Biochemist: The target is a Replication C family protein from Burkholderiales.

Target sequence: MTRTAGKTTSAPPRVVRLSHPFGLCQLFRPLPKDGSPRPVLNETYQYGELSLRFSAREALGVPEQTLLLALLELAQEQHRRRPSEHRLDQADRSEVGSLLWSSLHLQAEAGAIRELPPTLRLECSWSELHRRCGSASVGGSANDVRRESLARLCEVTVWERDGATHTVRSCRLVSWLVGDNQRVHVALNHRLAAALLSPGYAQVLLSERLTLPSHTAMLVHAFLSTCLGQGKSMSIGYETLVERLWPSTGTPPTASKRKRRLSDVTSAVRAIGRLESWKVQLAPTVAEVTRMKSSACASNGRPAARAEPREAREPMPAAREMTRPSHFALSTSSYGEQPFWQKLSSDKPLPRNDEASTTL

Starting minibinder: MLTPEEALEKVKRLLSEFVDPDPEDEEMRPKVFVPQKSDGSFMIYIVRGGRVYVFFFRKLTDEELRKELRRAFGRR

Here is the predicted structure of the unmutated complex.
Amino acid sequence: MTRTAGKTTSAPPRVVRLSHPFGLCQLFRPLPKDGSPRPVLNETYQYGELSLRFSAREALGVPEQTLLLALLELAQEQHRRRPSEHRLDQADRSEVGSLLWSSLHLQAEAGAIRELPPTLRLECSWSELHRRCGSASVGGSANDVRRESLARLCEVTVWERDGATHTVRSCRLVSWLVGDNQRVHVALNHRLAAALLSPGYAQVLLSERLTLPSHTAMLVHAFLSTCLGQGKSMSIGYETLVERLWPSTGTPPTASKRKRRLSDVTSAVRAIGRLESWKVQLAPTVAEVTRMKSSACASNGRPAARAEPREAREPMPAAREMTRPSHFALSTSSYGEQPFWQKLSSDKPLPRNDEASTTL
Amino acid sequence: MLTPEEALEKVKRLLSEFVDPDPEDEEMRPKVFVPQKSDGSFMIYIVRGGRVYVFFFRKLTDEELRKELRRAFGRR
């Protein structure tokens, strides 16, 4: 009954793979603490010839970002353990899988899309979601809070316009349902799943994120984790971080509010500098940030195993349709056009020396 | 007011004055991501050499963009 002091369990590392567009875009922001209505989400981004628009009735905050990261962690773990059971595509005829798929995909213009990319699904209990989000809470009240955040994530619509083909389609950021015995089922947008299926992702260390003292620090941490690979450095201005976190509204903030936001950002960067994985030097207008190499992130980047024997043959048999990527997101080259995101993710920027960047 | 696509093209054009757009080392190939904020300002991200360069402009002009790119990439 009495706990012994100080022994760590050998828990696996909690490194989450996040695709760069979702880490760089302004989906998640500081929200009013006073219960005021959340602003509308409507954000547009250009990636080469691909345009992405994120729209929802409510902008997202830290609870939704933490939940999304927990869902990605779960999907990554479940896919590694049982790849065929957690893959989801339009041919899935299971009751749950077909419902998740149809709820995920809203619209595609006829004749412009041959086959929608496959994605990943996951399954868990509410208790597991609470735990992975850093909460010890259980029961109906905690479930209601988490259900509300999940609904907000699901309400996000991702509109894709391909300028080369002039095609438009839309899908949810996630889709979900609650099945028998309160099991939560989730499917990911295919661009979220791409970070789990192929190279070209950011690594977010969820365990250290959950120790941070403020929502602002958690938001800055996810952004810096997207910007910096292992062993890399950057210089970033506090004013730039403020503009990254608080989108412009048409009315400039008061001088007092701007000063508060700068203070919040400076405190956030200082808090991140206390983490073992980060070193931070605070100058008057900029922070110099270095992401230290981490054994947790190194382990995440490697194939987990020789626990599964490798096949003597390549894993792309003809029966699996060479038009679908089973291990890499190059199937679009079979279809001709590649989305800008896939072109960006297929580039291999090799780590180079630690040349310090200028500040802005 | 520029669209995100127009801004991305402007960034690619001006960036080529300071860095090789087609380097032998793929890590040194710049990759540009240009979101547009609702107030007409721009946050610009350039991924190169294992780093992300972050710029913010209240108004994106050739003169101001070239100035900041020269600061970040210009060894003259």
């Amino acid at each position: 009954m009495t706990r012994t002091a100080g022994k760590t369990t050998s828990a696996p590392p909690r490194v989450v793979r996040l695709s760069h567009p979702f880490g760089l875009c302004q989906l998640f922001r500081p929200l009013p603490k006073d219960g005021s209505p959340r602003p509308v989400l409507n954000e547009t981004y250009q990636y080469g010839e691909l345009s992405l628009r994120f729209s929802a009735r409510e902008a997202l905050g830290v609870p939704e970002q933490t939940l999304l990261l927990a869902l990605l962690e779960l999907a990554q773990e479940q896919h590694r353990r049982r790849p065929s059971e957690h893959r989801l595509d339009q041919a899935d005829r299971s009751e749950v899988g077909s419902l998740l798929w149809s709820s995920l995909h809203l619209q595609a213009e006829a004749g412009a899309i041959r086959e929608l990319p496959p994605t990943l699904r996951l399954e868990c209990s509410w208790s597991e979601l609470h735990r992975r989000c850093g909460s010890a809470s259980v029961g109906g009240s905690a479930n209601d809070v988490r259900r509300e955040s999940l609904a907000r994530l699901c309400e996000v619509t991702v509109w894709e316009r391909d300028g080369a083909t002039h095609t438009v389609r839309s899908c949810r950021l996630v889709s979900w349902l609650v099945g028998d015995n309160q099991r939560v089922h989730v499917a990911l947008n295919h661009r979220l799943a791409a970070a789990l299926l192929s190279p070209g992702y950011a690594q977010v260390l969820l365990s250290e994120r959950l120790t941070l003292p403020s929502h602002t620090a958690m938001l800055v941490h996810a952004f810096l984790s997207t910007c910096l690979g292992q062993g890399k450095s950057m210089s970033i201005g506090y004013e730039t971080l403020v503009e990254r976190l608080w989108p412009s509204t048409g009315t400039p903030p008061t001088a007092s509010k701007r000063k508060r936001r700068l203070s919040d950002v400076t405190s956030a960067v200082r808090a991140i500098g206390r983490l073992e994985s980060w070193k931070v030097q605070l100058a008057p207008t900029v922070a110099e940030v270095t992401r230290m190499k981490s054994s947790a992130c190194a382990s995440n980047g490697r194939p987990a195993a020789r626990a599964e024997p490798r096949e003597a043959r390549e894993p792309m048999p003809a029966a699996r349709e060479m038009t679908r990527p089973s291990h890499f997101a190059l199937s679009t080259s079979s279809y001709g056009e590649q989305p800008f995101w896939q072109k960006l993710s297929s580039d291999k920027p090799l780590p180079r020396n630690d040349e310090a960047s200028t500040t802005l | 007011m520029l669209t995100p696509e127009e801004a991305l093209e402007k960034v690619k054009r001006l960036l080529s004055e300071f860095v090789d757009p087609d380097p032998e080392d793929e890590e040194m190939r710049p990759k540009v991501f240009v979101p547009q904020k609702s107030d007409g300002s721009f946050m610009i991200y350039i991924v190169r050499g294992g780093r992300v360069y972050v710029f913010f402009f209240r108004k994106l002009t050739d003169e101001e963009l070239r100035k900041e790119l020269r600061r970040a990439f210009g060894r003259r």

Structural biologist: Every structure and binding outcome here is a computer prediction, not a measurement.

Biochemist: What does F33E/Q36S do? In the binder's first strand, F33 rests against the target's L24, Y45 and Y47, and Q36 shares a backbone hydrogen bond with target T44.

Structural biologist: The variant ranks lower and cannot be placed reliably on the target. With no trustworthy contacts, I cannot blame either substitution.

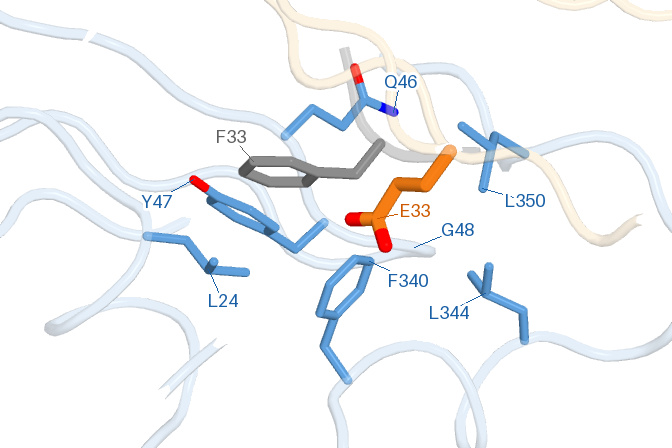
F33E near target L24, Q46 and Y47, with the old side chain gray, the new one orange and target residues blue. Dashes in these pictures mark polar contacts in a single prediction; the discussion ignores those that don't recur across predictions.

Biochemist: And K31E/P35A, in the same strand? K31 has no stable partner, while P35 contacts target Y45.

Structural biologist: Computed binding goes up sharply, making this the baseline. The binder shifts, E31 hydrogen-bonds to target Y47, and A35 only grazes target T44. Glutamate can accept a tyrosine's hydrogen bond, and removing proline may relax the strand, so either could contribute.

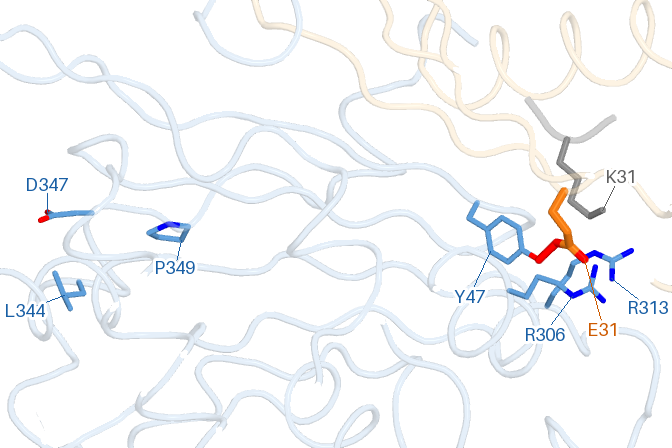
K31E with target Y47, R306 and R313.

Biochemist: What about V34A/K37L? V34 pairs with target Q46 through the backbone. K37 forms a salt bridge with target E243 and hydrogen-bonds to S248 and the backbones of E243 and W246.

Structural biologist: The modelled interface deteriorates badly. A34 loses the pairing, and L37 merely leans on target Q26. Leucine has neither charge nor a side-chain hydrogen-bond donor, which probably explains part of the loss.

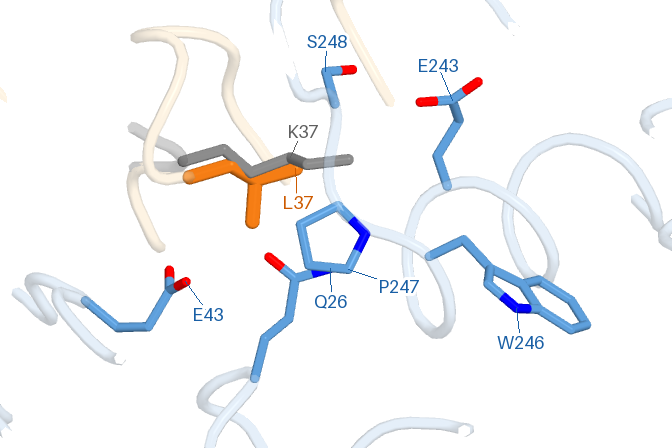
K37L with target Q26, E243, W246 and S248.

Biochemist: K37N/V52K changes that lysine too, along with a third-strand valine lying against target C227.

Structural biologist: It is predicted to bind far more weakly, and its placement is uncertain. Asparagine may be too short for lysine's partners, and a charge may suit the valine's nonpolar contact poorly.

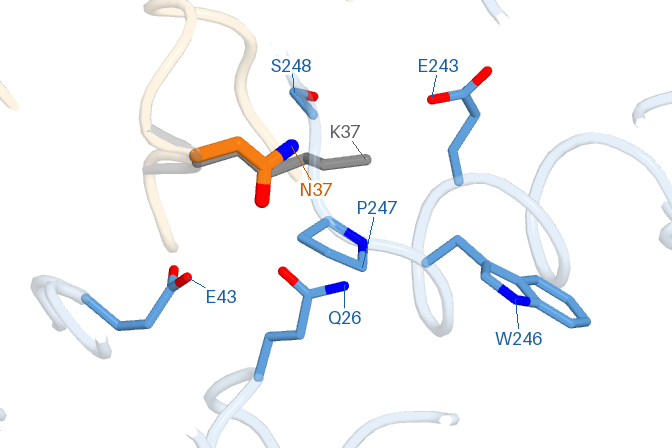
K37N laid onto the earlier pose, with target E243, W246 and S248.

Biochemist: How does L8N/F33W fare? L8, in the binder's first helix, touches target Q46 and G48, and F33 still meets target L24, Y45 and Y47.

Structural biologist: It is computed to be unfavorable. N8 hydrogen-bonds to the target's Q46 backbone, and W33 contacts target P21, Y45 and Y47. Binder Q36 loses its pairing with target T44, so perhaps the bulkier ring or the altered helix contact nudges the strand aside.

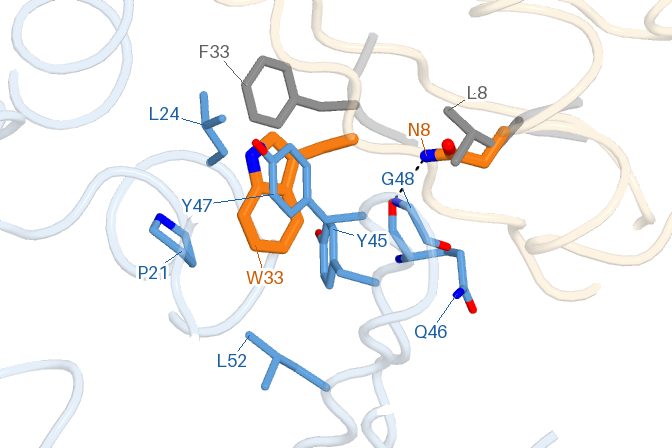
L8N/F33W with target P21, Y45, Q46 and Y47.

Biochemist: Consider E31R/K37R. E31 bonds to target Y47, and K37 holds target E243, W246 and S248.

Structural biologist: Computed binding goes down. R31 finds no lasting partner. R37 keeps the salt bridge and the W246 bond, but loses the hydrogen bonds to S248 and the E243 backbone. Charge alone may not replace lysine's fit, though losing E31 could matter as much.

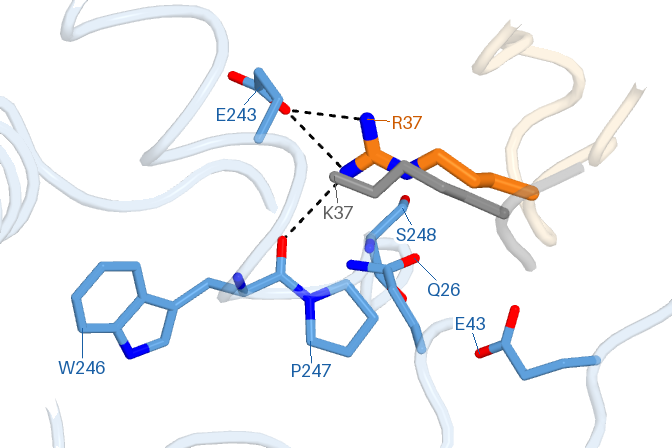
K37R with target E243, W246 and S248.

Biochemist: What happens with V34Q/M43T? V34 pairs with target Q46, and M43, in the second strand, lies against target R244.

Structural biologist: That ranks much lower, with the binder docked differently. Both new residues only brush their former partners. Valine favors strand geometry and methionine has more reach than threonine, so both changes plausibly cost something.

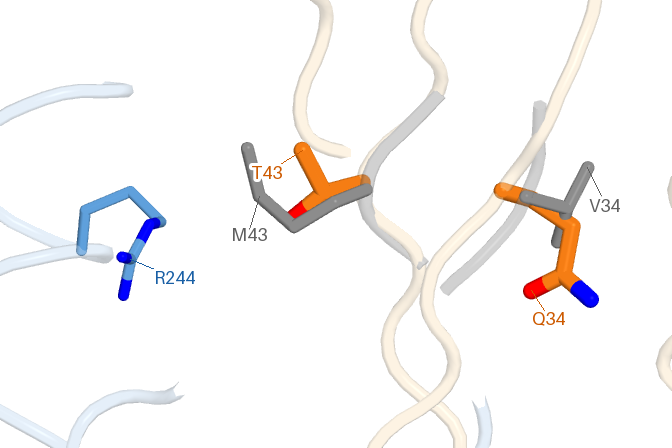
V34Q/M43T near target R244, with the old binder laid onto the new pose.

Biochemist: And E5L/V34H? E5, in the first helix, touches target Q46, the residue V34 pairs with.

Structural biologist: The variant is predicted to bind more weakly. L5 just reaches target G48, H34 scarcely meets Q46, and the backbone bonds to target Q46 and T44 both disappear. I suspect disturbed strand pairing.

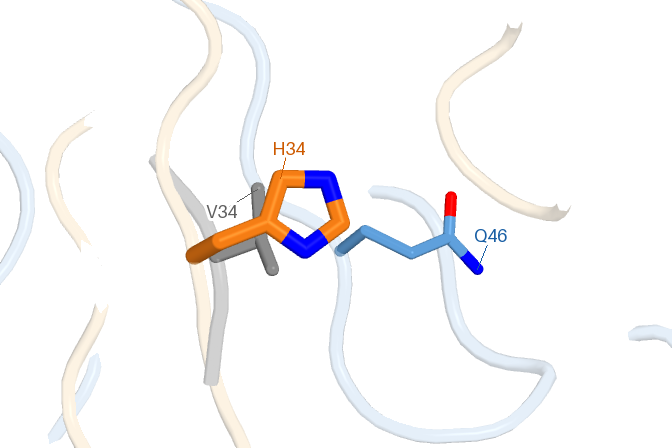
V34H beside target Q46.

Biochemist: What of E27R/V47G? E27, in a loop, only skims target K232, and the binder's second-strand V47 has no consistent contact.

Structural biologist: The modelled interface improves, so both substitutions join the baseline. R27 lies against target E337, and G47 lightly touches target W341. As the pose shifts, binder G50, R51 and V52 gain hydrogen bonds to the backbones of target G229, S233 and C227, respectively. The benefit may come from this repositioning, which I cannot assign to one substitution.

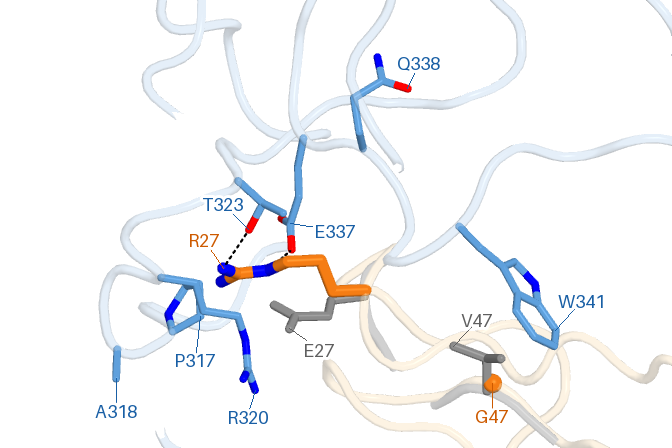
E27R/V47G near target E337 and W341, with the old binder laid onto the new pose.

Biochemist: What about F33E alone? F33 now touches target P21, L24, C25, Y45, Y47 and W341.

Structural biologist: It ranks higher and becomes the baseline. E33 hydrogen-bonds to target H20 and Y45 while nestling among L24, Y47, F328 and A329. This largely hydrophobic site apparently offers polar partners that phenylalanine cannot use. F33E/Q36S may have suffered from its second substitution or from the earlier background.

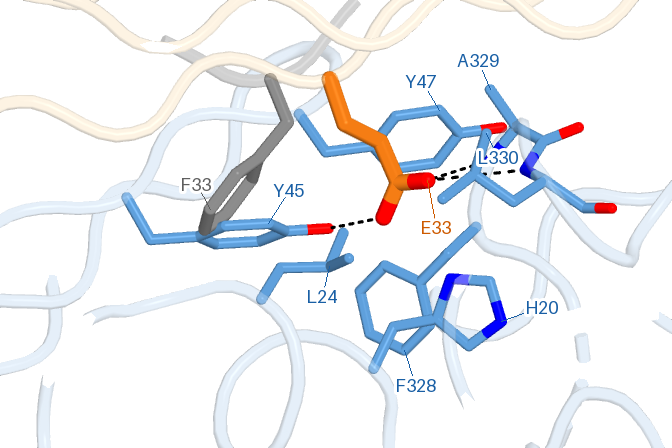
F33E with target H20, L24, Y45, Y47 and F328.

Biochemist: How about R29Y/R51L? Loop residue R29 has no regular partner. R51, in the third strand, hydrogen-bonds to target S233, rests on M234 and forms a salt bridge with E288.

Structural biologist: The pair is computed to be unfavorable. Y29 meets target K343, but L51 makes only glancing contact with target S233 and L344. Binder G50 and V52 also lose their backbone bonds to S233, suggesting that arginine helps secure this strand.

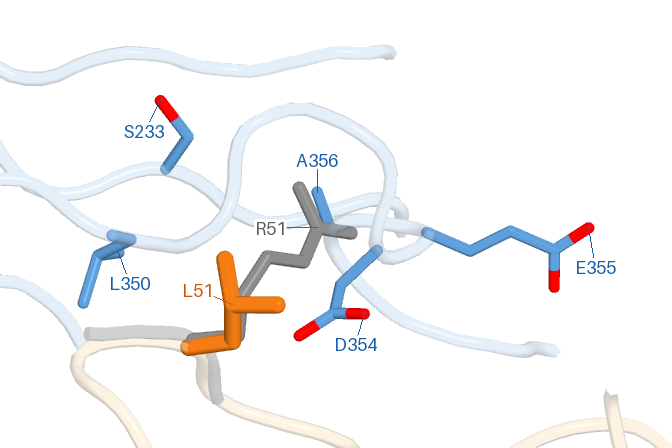
R51L near target S233 and L350, with the old binder laid onto the new pose.

Biochemist: Q36R/R51E changes the same arginine, plus the glutamine paired with target T44.

Structural biologist: Computed binding drops steeply, and no dependable pose emerges. Glutamate at 51 could repel target E288, but R36 may also be responsible.

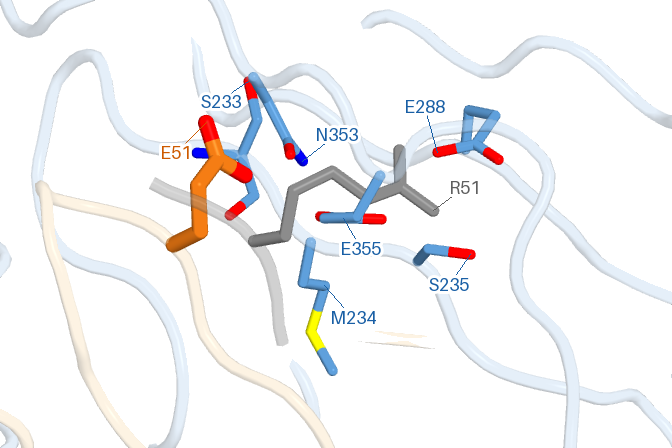
R51E with target S233, M234 and E288.

Biochemist: And L8K/K37S? L8 now covers target Q46, Y47 and G48, while K37 still bonds to target E243, W246 and S248.

Structural biologist: It ranks far lower and adopts a different pose. K8 has no persistent contact, and S37 only brushes target Q26, T44 and Y45. Giving up a hydrophobic contact and a charged anchor together is the likely cause.

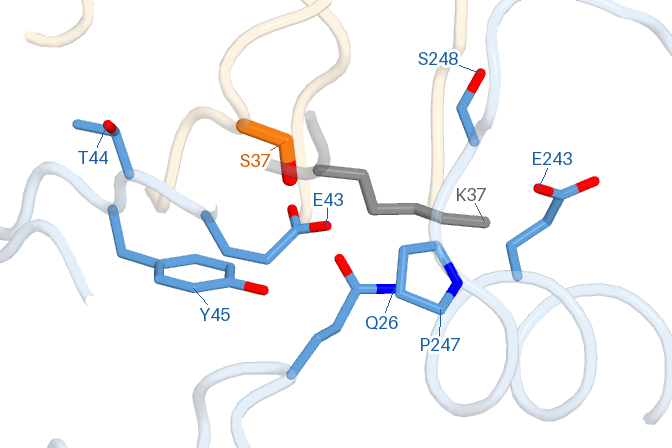
K37S with target Q26, T44, Y45 and E243.

Biochemist: What does E33L/V34A give? E33 bonds to target H20 and Y45, and V34 pairs with target Q46.

Structural biologist: The modelled interface deteriorates markedly. A34 keeps the backbone bond this time. L33 touches target Y45, Y47, F340 and W341 but cannot make glutamate's hydrogen bonds, and binder E31 loses its bond to Y47. That fits a preference for glutamate at 33, although alanine may contribute.

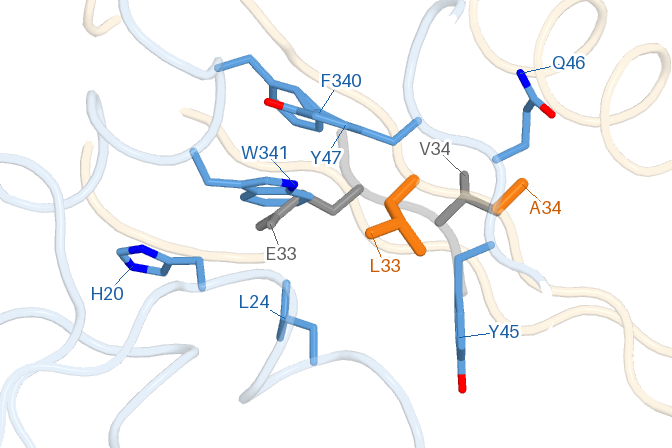
E33L/V34A with target H20, Y45, Q46 and Y47.

Biochemist: And E5I? E5 touches target Q46 and now forms a salt bridge with target R161.

Structural biologist: Predicted binding is essentially unchanged, and the baseline keeps E5. I5 retains the Q46 contact without the salt bridge, so that charge pair seems dispensable.

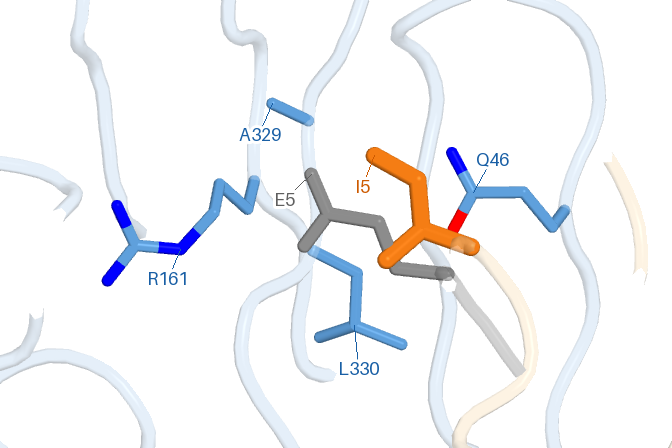
E5I with target Q46 and R161.

Biochemist: Which design comes out best?

Structural biologist: The one carrying E27R/K31E/F33E/P35A/V47G. It ranks far above the start and has a confidently predicted interface.

Final minibinder: MLTPEEALEKVKRLLSEFVDPDPEDERMRPEVEVAQKSDGSFMIYIGRGGRVYVFFFRKLTDEELRKELRRAFGRR

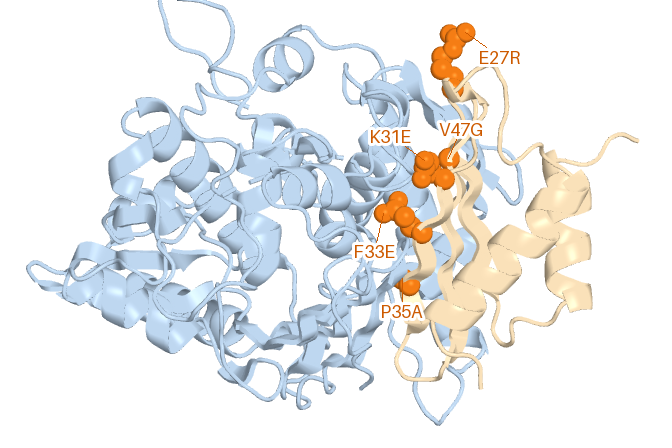
The final complex, with the target pale blue, the binder pale orange and side chains that differ from the start as orange spheres.

Biochemist: So what does this target want from a binder?

Structural biologist: The predictions favor a strand that pairs with target T44 and Q46, with valine at binder position 34, alanine at 35 and glutamine at 36. They favor glutamates at 31 and 33 to hydrogen-bond with target Y47, H20 and Y45, lysine at 37 for target E243, W246 and S248, and arginine at 51 for target E288. Nonpolar binder residues supply the packing: L8 against target Q46 to G48, M43 against R244, and V52 against C227, L228 and M234.

They disfavor variants that replace K37, V34 or R51, or put polar side chains at 8 or 52, while position 5 tolerates isoleucine. Most of these preferences come from paired substitutions, so glutamate at 33, in the later background, is the only gain traced to a single change.